A glutamate at the end of a helix, followed by a short turn into another helix, marks one face of an OTU domain-containing protein from Paramecium. This protein is the target, and the binder is an antibody Fv. All structures and binding effects described here come from computation, and none has been measured.

Target sequence: MIDVKGDGNCLFRCVALALQGTQNTHHDFRLMCANIIQENQTLFKDKIHQGMLKQYDPQKDVFQQYVQQVQNGQIMGGLIELQALSLGLNVEFNVEGIGNKLLDIGLSHNPKKQIELCRIKNDKYKDGHYMFKKIHKIKKKK

Starting Fv: VH: EVQLVESGGGLVQPKGSLKLSCAASGFNFYVMSMNWVRQAPGKGLEWVARIRTKEENYVTYYADSVKDRFTISRDDSQSMLYLQMNNLKTEDTAMYYCVRNQIFYWGQGTSVTVSS VL: DIQMTQSPASLSASVGETVTITCRASGNIYSKLAWFQQKQGKSPQLLVYNANILLDGVPSRFSGSGSGTQYSLKINSLQPEDFGSYYCQHSNSYPATFGGGTKLEIK

Residues are numbered sequentially along each chain, without an antibody numbering scheme. Each candidate is made from, and compared with, the best design so far, called the parent. The starting Fv is the first parent and has no reliably modelled position on the target.

Light-chain Y49F is predicted to impair binding. The mutation removes the hydroxyl from a framework tyrosine next to CDR-L2. Neither parent nor candidate docks convincingly, so contacts cannot explain the difference, and the tyrosine stays.

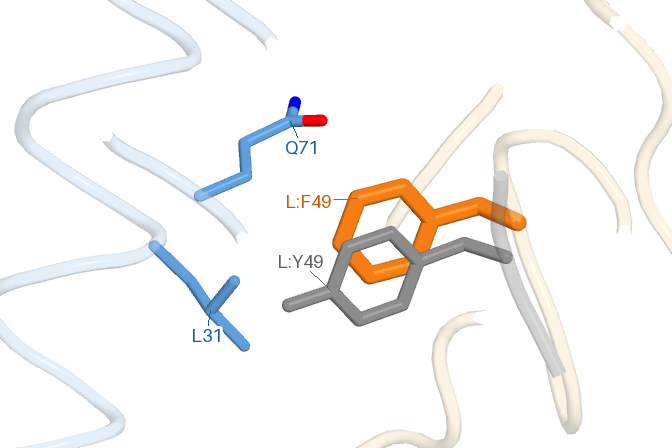
Light-chain Y49F near target Leu31 and Gln71, with the old binder laid onto the new pose, the old side chain in gray, the new one in orange and target residues in blue. Dashes in these pictures mark polar contacts in a single prediction; the text counts only contacts that most of the models share.

With heavy-chain F27R/Y30I/T53D and light-chain Y49R, predicted binding is reduced. Three aromatic side chains are replaced, and charges enter CDR-H1, CDR-H2 and the light-chain framework. The placement remains uncertain, no single mutation can be blamed, and the starting Fv remains the parent.

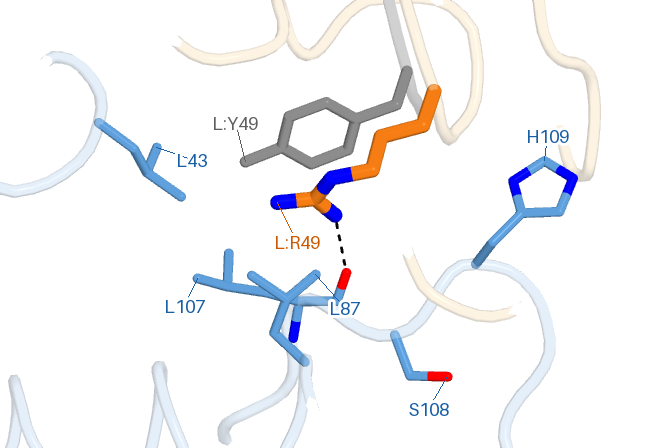
Light-chain Y49R near target Leu43, Leu87, Leu107, Ser108 and His109, with the old binder laid onto the new pose.

Heavy-chain E55D is predicted to improve binding greatly. The Fv now takes up a well-defined position, in which this CDR-H2 aspartate rests against target Asn40 and Thr42. It hydrogen-bonds to the backbone of target Gln41 and Thr42 and to the Thr42 side chain, and its own backbone also bonds to Thr42. These target residues begin a helix, where exposed backbone amides commonly welcome a carboxylate. Aspartate, one methylene shorter than glutamate, probably holds that group at a better distance and with less freedom to move. This candidate becomes the parent.

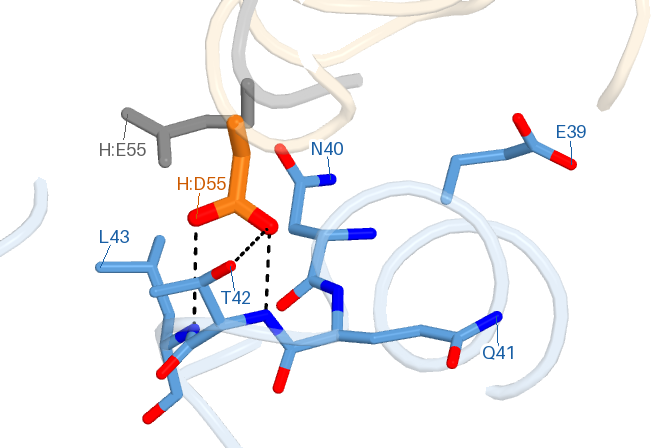
Heavy-chain E55D with target Glu39, Asn40, Gln41, Thr42 and Leu43.

Combining heavy-chain M32L with light-chain Y30D improves predicted binding. In CDR-H1, methionine lay against target Ile36, whereas leucine covers both Asn35 and Ile36. In CDR-L1, a tyrosine that only grazed target Lys60 and Gln68 gives way to an aspartate that forms a salt bridge with Lys60. Elsewhere, heavy-chain Asn28 gains a backbone hydrogen bond with target Gly88 and heavy-chain Asn101 bonds to target Asn35, while some CDR-H3 packing and a bond from light-chain Tyr49 to the target His27 backbone disappear. Better nonpolar fit and charge pairing could each contribute, and both mutations are carried forward.

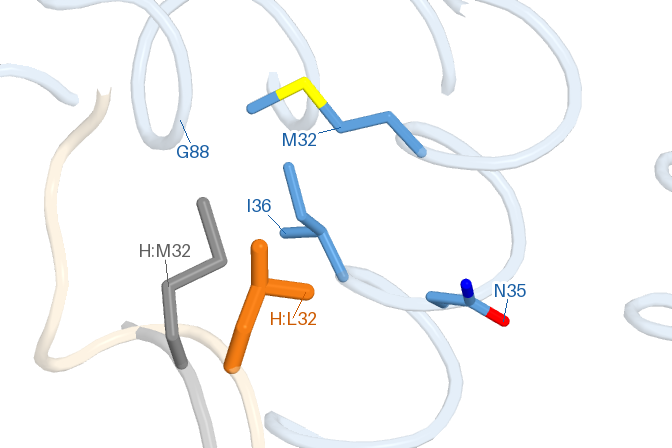
Heavy-chain M32L with target Met32, Asn35, Ile36 and Gly88.

The heavy-chain D55H/F104L candidate is predicted to bind more weakly. Histidine lies against target Asn40 and Leu43 but makes none of the aspartate's hydrogen bonds to Gln41 and Thr42. In CDR-H3, leucine keeps the phenylalanine's contact with target Leu31 and loses that with Asp28. The missing hydrogen bonds are a plausible cause, although the mutations are not tested separately. Neither is kept.

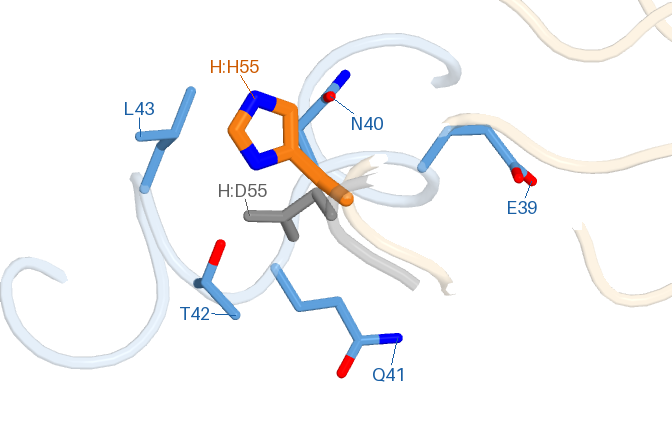
Heavy-chain D55H with target Glu39, Asn40, Gln41, Thr42 and Leu43.

Predicted binding is reduced by light-chain I53Y. The CDR-L2 isoleucine sits against target Asn72, and tyrosine preserves that contact while adding a hydrogen bond to the Asn72 backbone. However, heavy-chain Phe104 leaves target Leu31, and light-chain Tyr49 loses a hydrogen bond to target His27. The larger ring may shift its neighbours at a cost greater than the new bond repays, and isoleucine is retained.

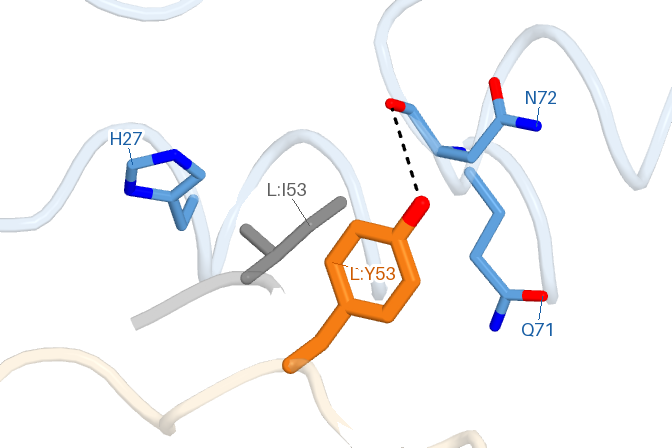
Light-chain I53Y with target His27, Gln71 and Asn72.

Heavy-chain Y30V together with light-chain L54I is predicted to impair binding. The CDR-H1 tyrosine brushed target Leu87, and valine makes no lasting contact. In CDR-L2, the backbone hydrogen bond from position 54 to target His27 fades to a marginal contact, perhaps because a beta-branched side chain alters the local backbone. Heavy-chain Arg52 gains a bond to the target Gln38 backbone and heavy-chain Thr53 meets target Glu39, but these gains evidently do not compensate. The parent stands.

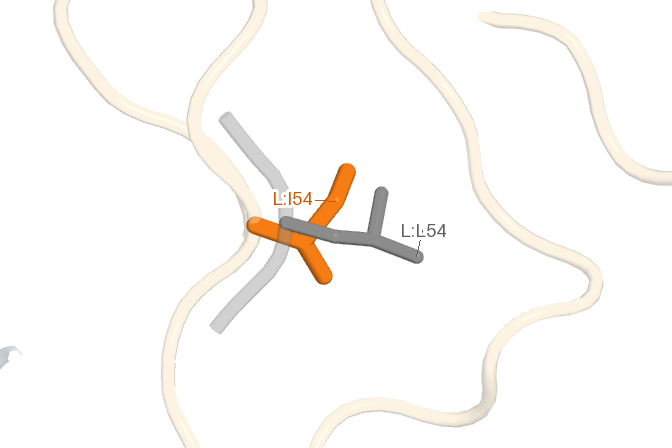
Light-chain L54I, with no target residue close enough to be drawn.

For heavy-chain N28R/E56D with light-chain D30N/L54N, predicted binding is sharply reduced. Heavy-chain Arg28 keeps the backbone bond to target Gly88 and reaches Asn90 and Ser108, but gives up the asparagine's bond to the Leu87 backbone. Shortening heavy-chain Glu56 removes its contacts with target Glu39 and Gln41. On the light chain, neutral Asn30 cannot form the salt bridge to target Lys60, and position 54 loses its backbone bond to target His27. Losses at several separate places probably add up, and all four mutations are discarded.

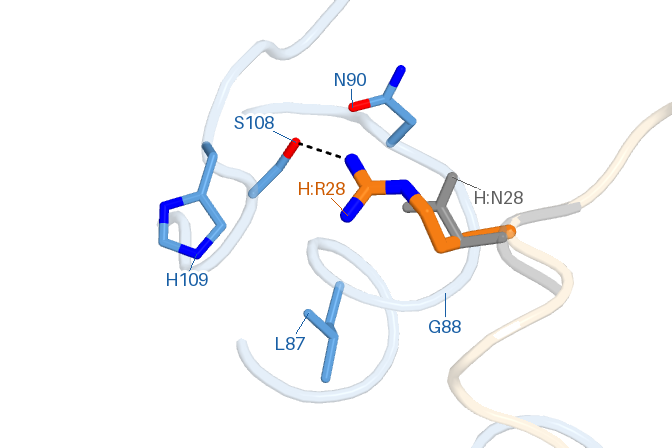
Heavy-chain N28R with target Leu87, Gly88, Asn90, Ser108 and His109.

Heavy-chain E56Q/Q102S/I103P/F104P is predicted to bind more tightly. Gln56 loses the glutamate's bond to the target Gln41 backbone but stays against Glu39 and Gln41, and it removes a negative charge beside the acidic Glu39. In CDR-H3, where Gln102 had no persistent contact, Ser102 hydrogen-bonds to the target Leu31 backbone and, through its own backbone, to Asn35. Heavy-chain Asn101 releases Asn35 in turn. Pro103 extends the isoleucine's contact with target Leu31 to Asp28 and Met32, while Pro104 largely gives up the phenylalanine's contacts.

The adjacent prolines may stiffen the loop in a shape that suits this helix. In addition, heavy-chain Ser33 and Thr53 engage target Glu39, and light-chain Asp56 takes over from Tyr49 in bonding to target His27. The gain belongs to the four mutations as a set, and all pass into the new parent.

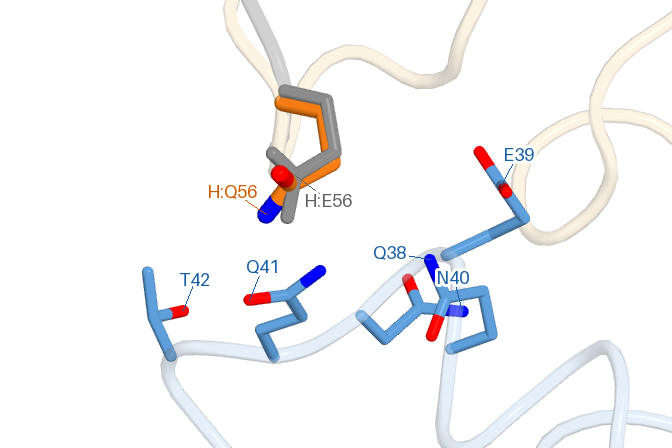
Heavy-chain E56Q with target Gln38, Glu39, Asn40, Gln41 and Thr42.

Predicted binding is improved by heavy-chain V31L. Like valine, this CDR-H1 leucine lies against target Leu87 and bonds through its backbone to Asn40, so its own contacts do not explain the gain. Nearby, heavy-chain Asn28 exchanges packing against target Gly88 for hydrogen bonds to the Gly88 backbone and Asn90. The longer side chain may seat the loop a little differently. Leucine is carried forward.

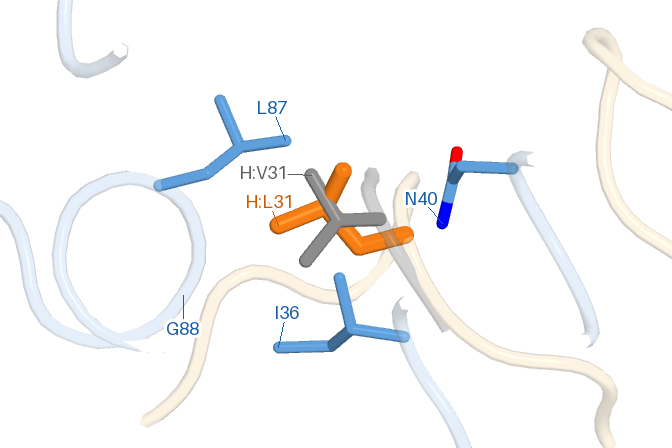
Heavy-chain V31L with target Ile36, Asn40, Leu87 and Gly88.

Heavy-chain L32A is predicted to impair binding severely. Leucine covered target Asn35 and Ile36, whereas alanine scarcely reaches Asn35 and leaves Ile36. A bond from heavy-chain Ser102 to the target Leu31 backbone, which comes and goes between models, appears here without rescuing the candidate. Because this is a single mutation, it is good evidence that the position needs nonpolar bulk against the helix. Leucine stays.

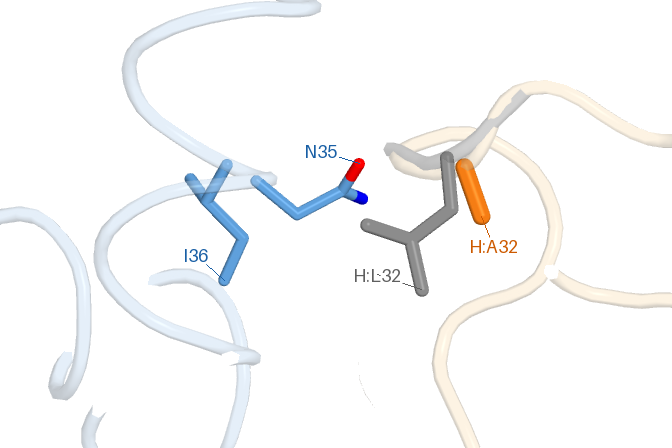
Heavy-chain L32A with target Asn35 and Ile36.

The candidate carrying heavy-chain D55N and light-chain K32H/L54N/D56P is predicted to bind much more weakly. Heavy-chain Asn55 reproduces the aspartate's contacts, though without its charge. Light-chain His32 sits closer against target Gln68 than lysine did, and light-chain Asn54 loses a faint contact with target His27. The clearest change is at light-chain Asp56, which lay against target Asn24, Thr25 and His27 and hydrogen-bonded to the His26 and His27 backbone and the His27 side chain. Proline only rests against His27.

Heavy-chain Leu32 also leaves target Ile36, and light-chain Tyr49 leaves His27. Loss of the CDR-L2 hydrogen bonds is a likely contributor, but it cannot be separated from the other changes. The parent is retained.

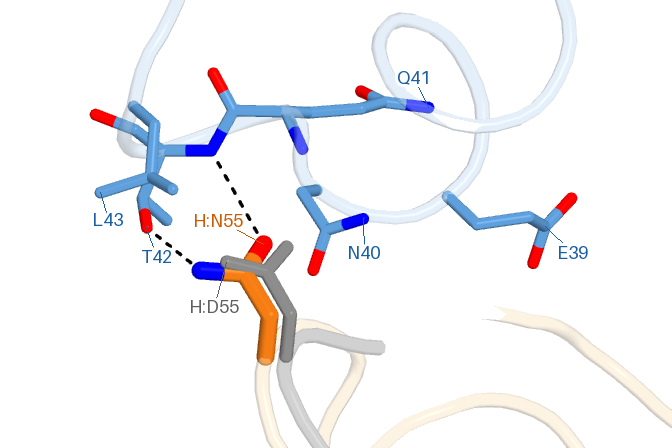
Heavy-chain D55N with target Glu39, Asn40, Gln41, Thr42 and Leu43.

With heavy-chain L31D/D55G/S102A/P103G, predicted binding is greatly reduced. The Fv no longer has a dependable placement, so new contacts cannot be assigned. The mutations put a charge where leucine met target Leu87, delete the carboxylate at target Gln41 and Thr42, remove the serine hydroxyl near target Asn35, and replace the proline against target Asp28, Leu31 and Met32 with flexible glycine. Disturbing all three heavy-chain CDRs at once probably leaves too little to hold the complex, and none of these mutations is kept.

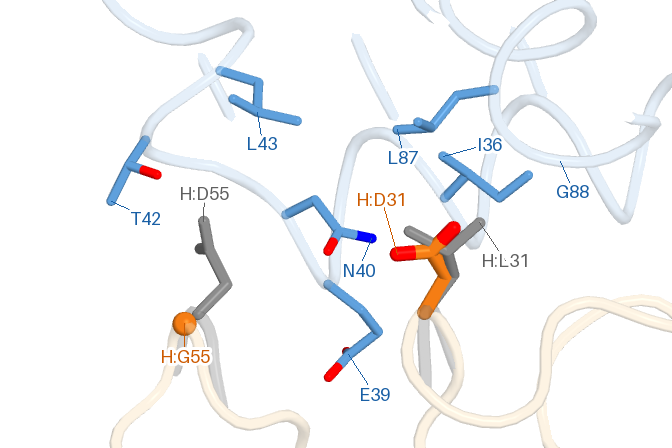
Heavy-chain L31D/D55G, laid onto the parent's pose, with target Ile36, Glu39, Asn40, Thr42, Leu43, Leu87 and Gly88.

Heavy-chain Y30S reduces predicted binding. Tyrosine only skimmed target Leu87, and serine has no stable contact. Neighbouring heavy-chain Asn28 loses its hydrogen bonds to the target Gly88 backbone and Asn90 and returns to packing against Gly88. The ring may therefore support the shape of CDR-H1, which would also fit the poorer results of the candidates containing valine or isoleucine here. Tyrosine is retained.

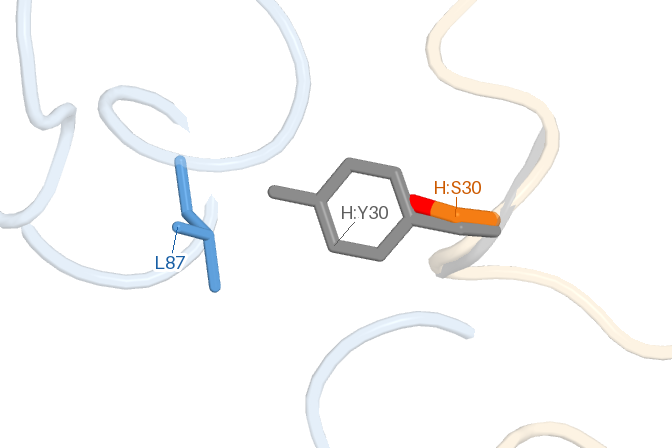
Heavy-chain Y30S with target Leu87.

The best design overall carries heavy-chain V31L/M32L/E55D/E56Q/Q102S/I103P/F104P and light-chain Y30D. It is predicted to bind far more tightly than the starting Fv, and its interface is modelled with confidence.

Final Fv: VH: EVQLVESGGGLVQPKGSLKLSCAASGFNFYLLSMNWVRQAPGKGLEWVARIRTKDQNYVTYYADSVKDRFTISRDDSQSMLYLQMNNLKTEDTAMYYCVRNSPPYWGQGTSVTVSS VL: DIQMTQSPASLSASVGETVTITCRASGNIDSKLAWFQQKQGKSPQLLVYNANILLDGVPSRFSGSGSGTQYSLKINSLQPEDFGSYYCQHSNSYPATFGGGTKLEIK

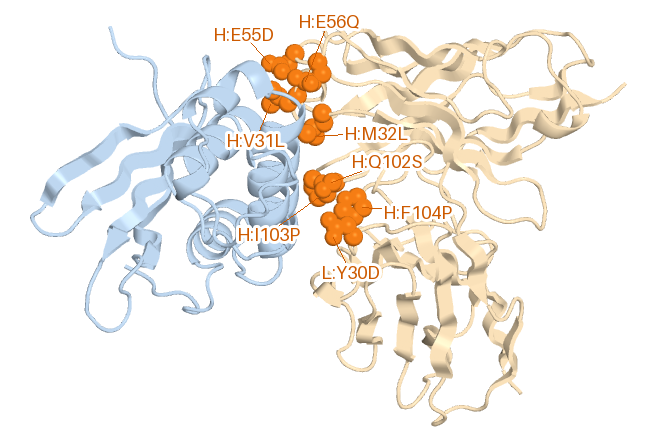
The final complex, with the target in pale blue, the binder in pale orange and side chains that differ from the start as orange spheres.

The predictions favor a binder that surrounds target Glu39 with positive charge and hydrogen-bonding groups. Heavy-chain Arg50 and Arg52 form salt bridges with it, Ser33 and Thr53 add hydrogen bonds, and neutral Gln56 lies alongside, although the arginines and Ser33 are never varied. Short acidic side chains are favored at two helix starts, with heavy-chain Asp55 at target Gln41 and Thr42 and light-chain Asp56 at target His26 and His27. Light-chain Asp30 pairs with target Lys60.

Between these polar anchors, the predictions favor close packing. Heavy-chain Leu31 meets target Leu87, heavy-chain Leu32 covers target Asn35 and Ile36, and a compact CDR-H3 with Ser102 and Pro103 follows the target helix from Asp28 to Asn35. At the edges, heavy-chain Asn28 bonds to target Leu87, Gly88 and Asn90, while light-chain Tyr49 meets target His27 and Leu31 and light-chain Asn50 and Ile53 cover target Gln68, Gln71 and Asn72.

The changes most clearly disfavored by the predictions are shrinking heavy-chain Leu32, having the longer glutamate at heavy-chain position 55, trading heavy-chain Tyr30 for a small residue and enlarging light-chain Ile53 to tyrosine. Replacing any of the three anchoring aspartates with a neutral residue also appears unfavorable, though that evidence comes only from combined mutations.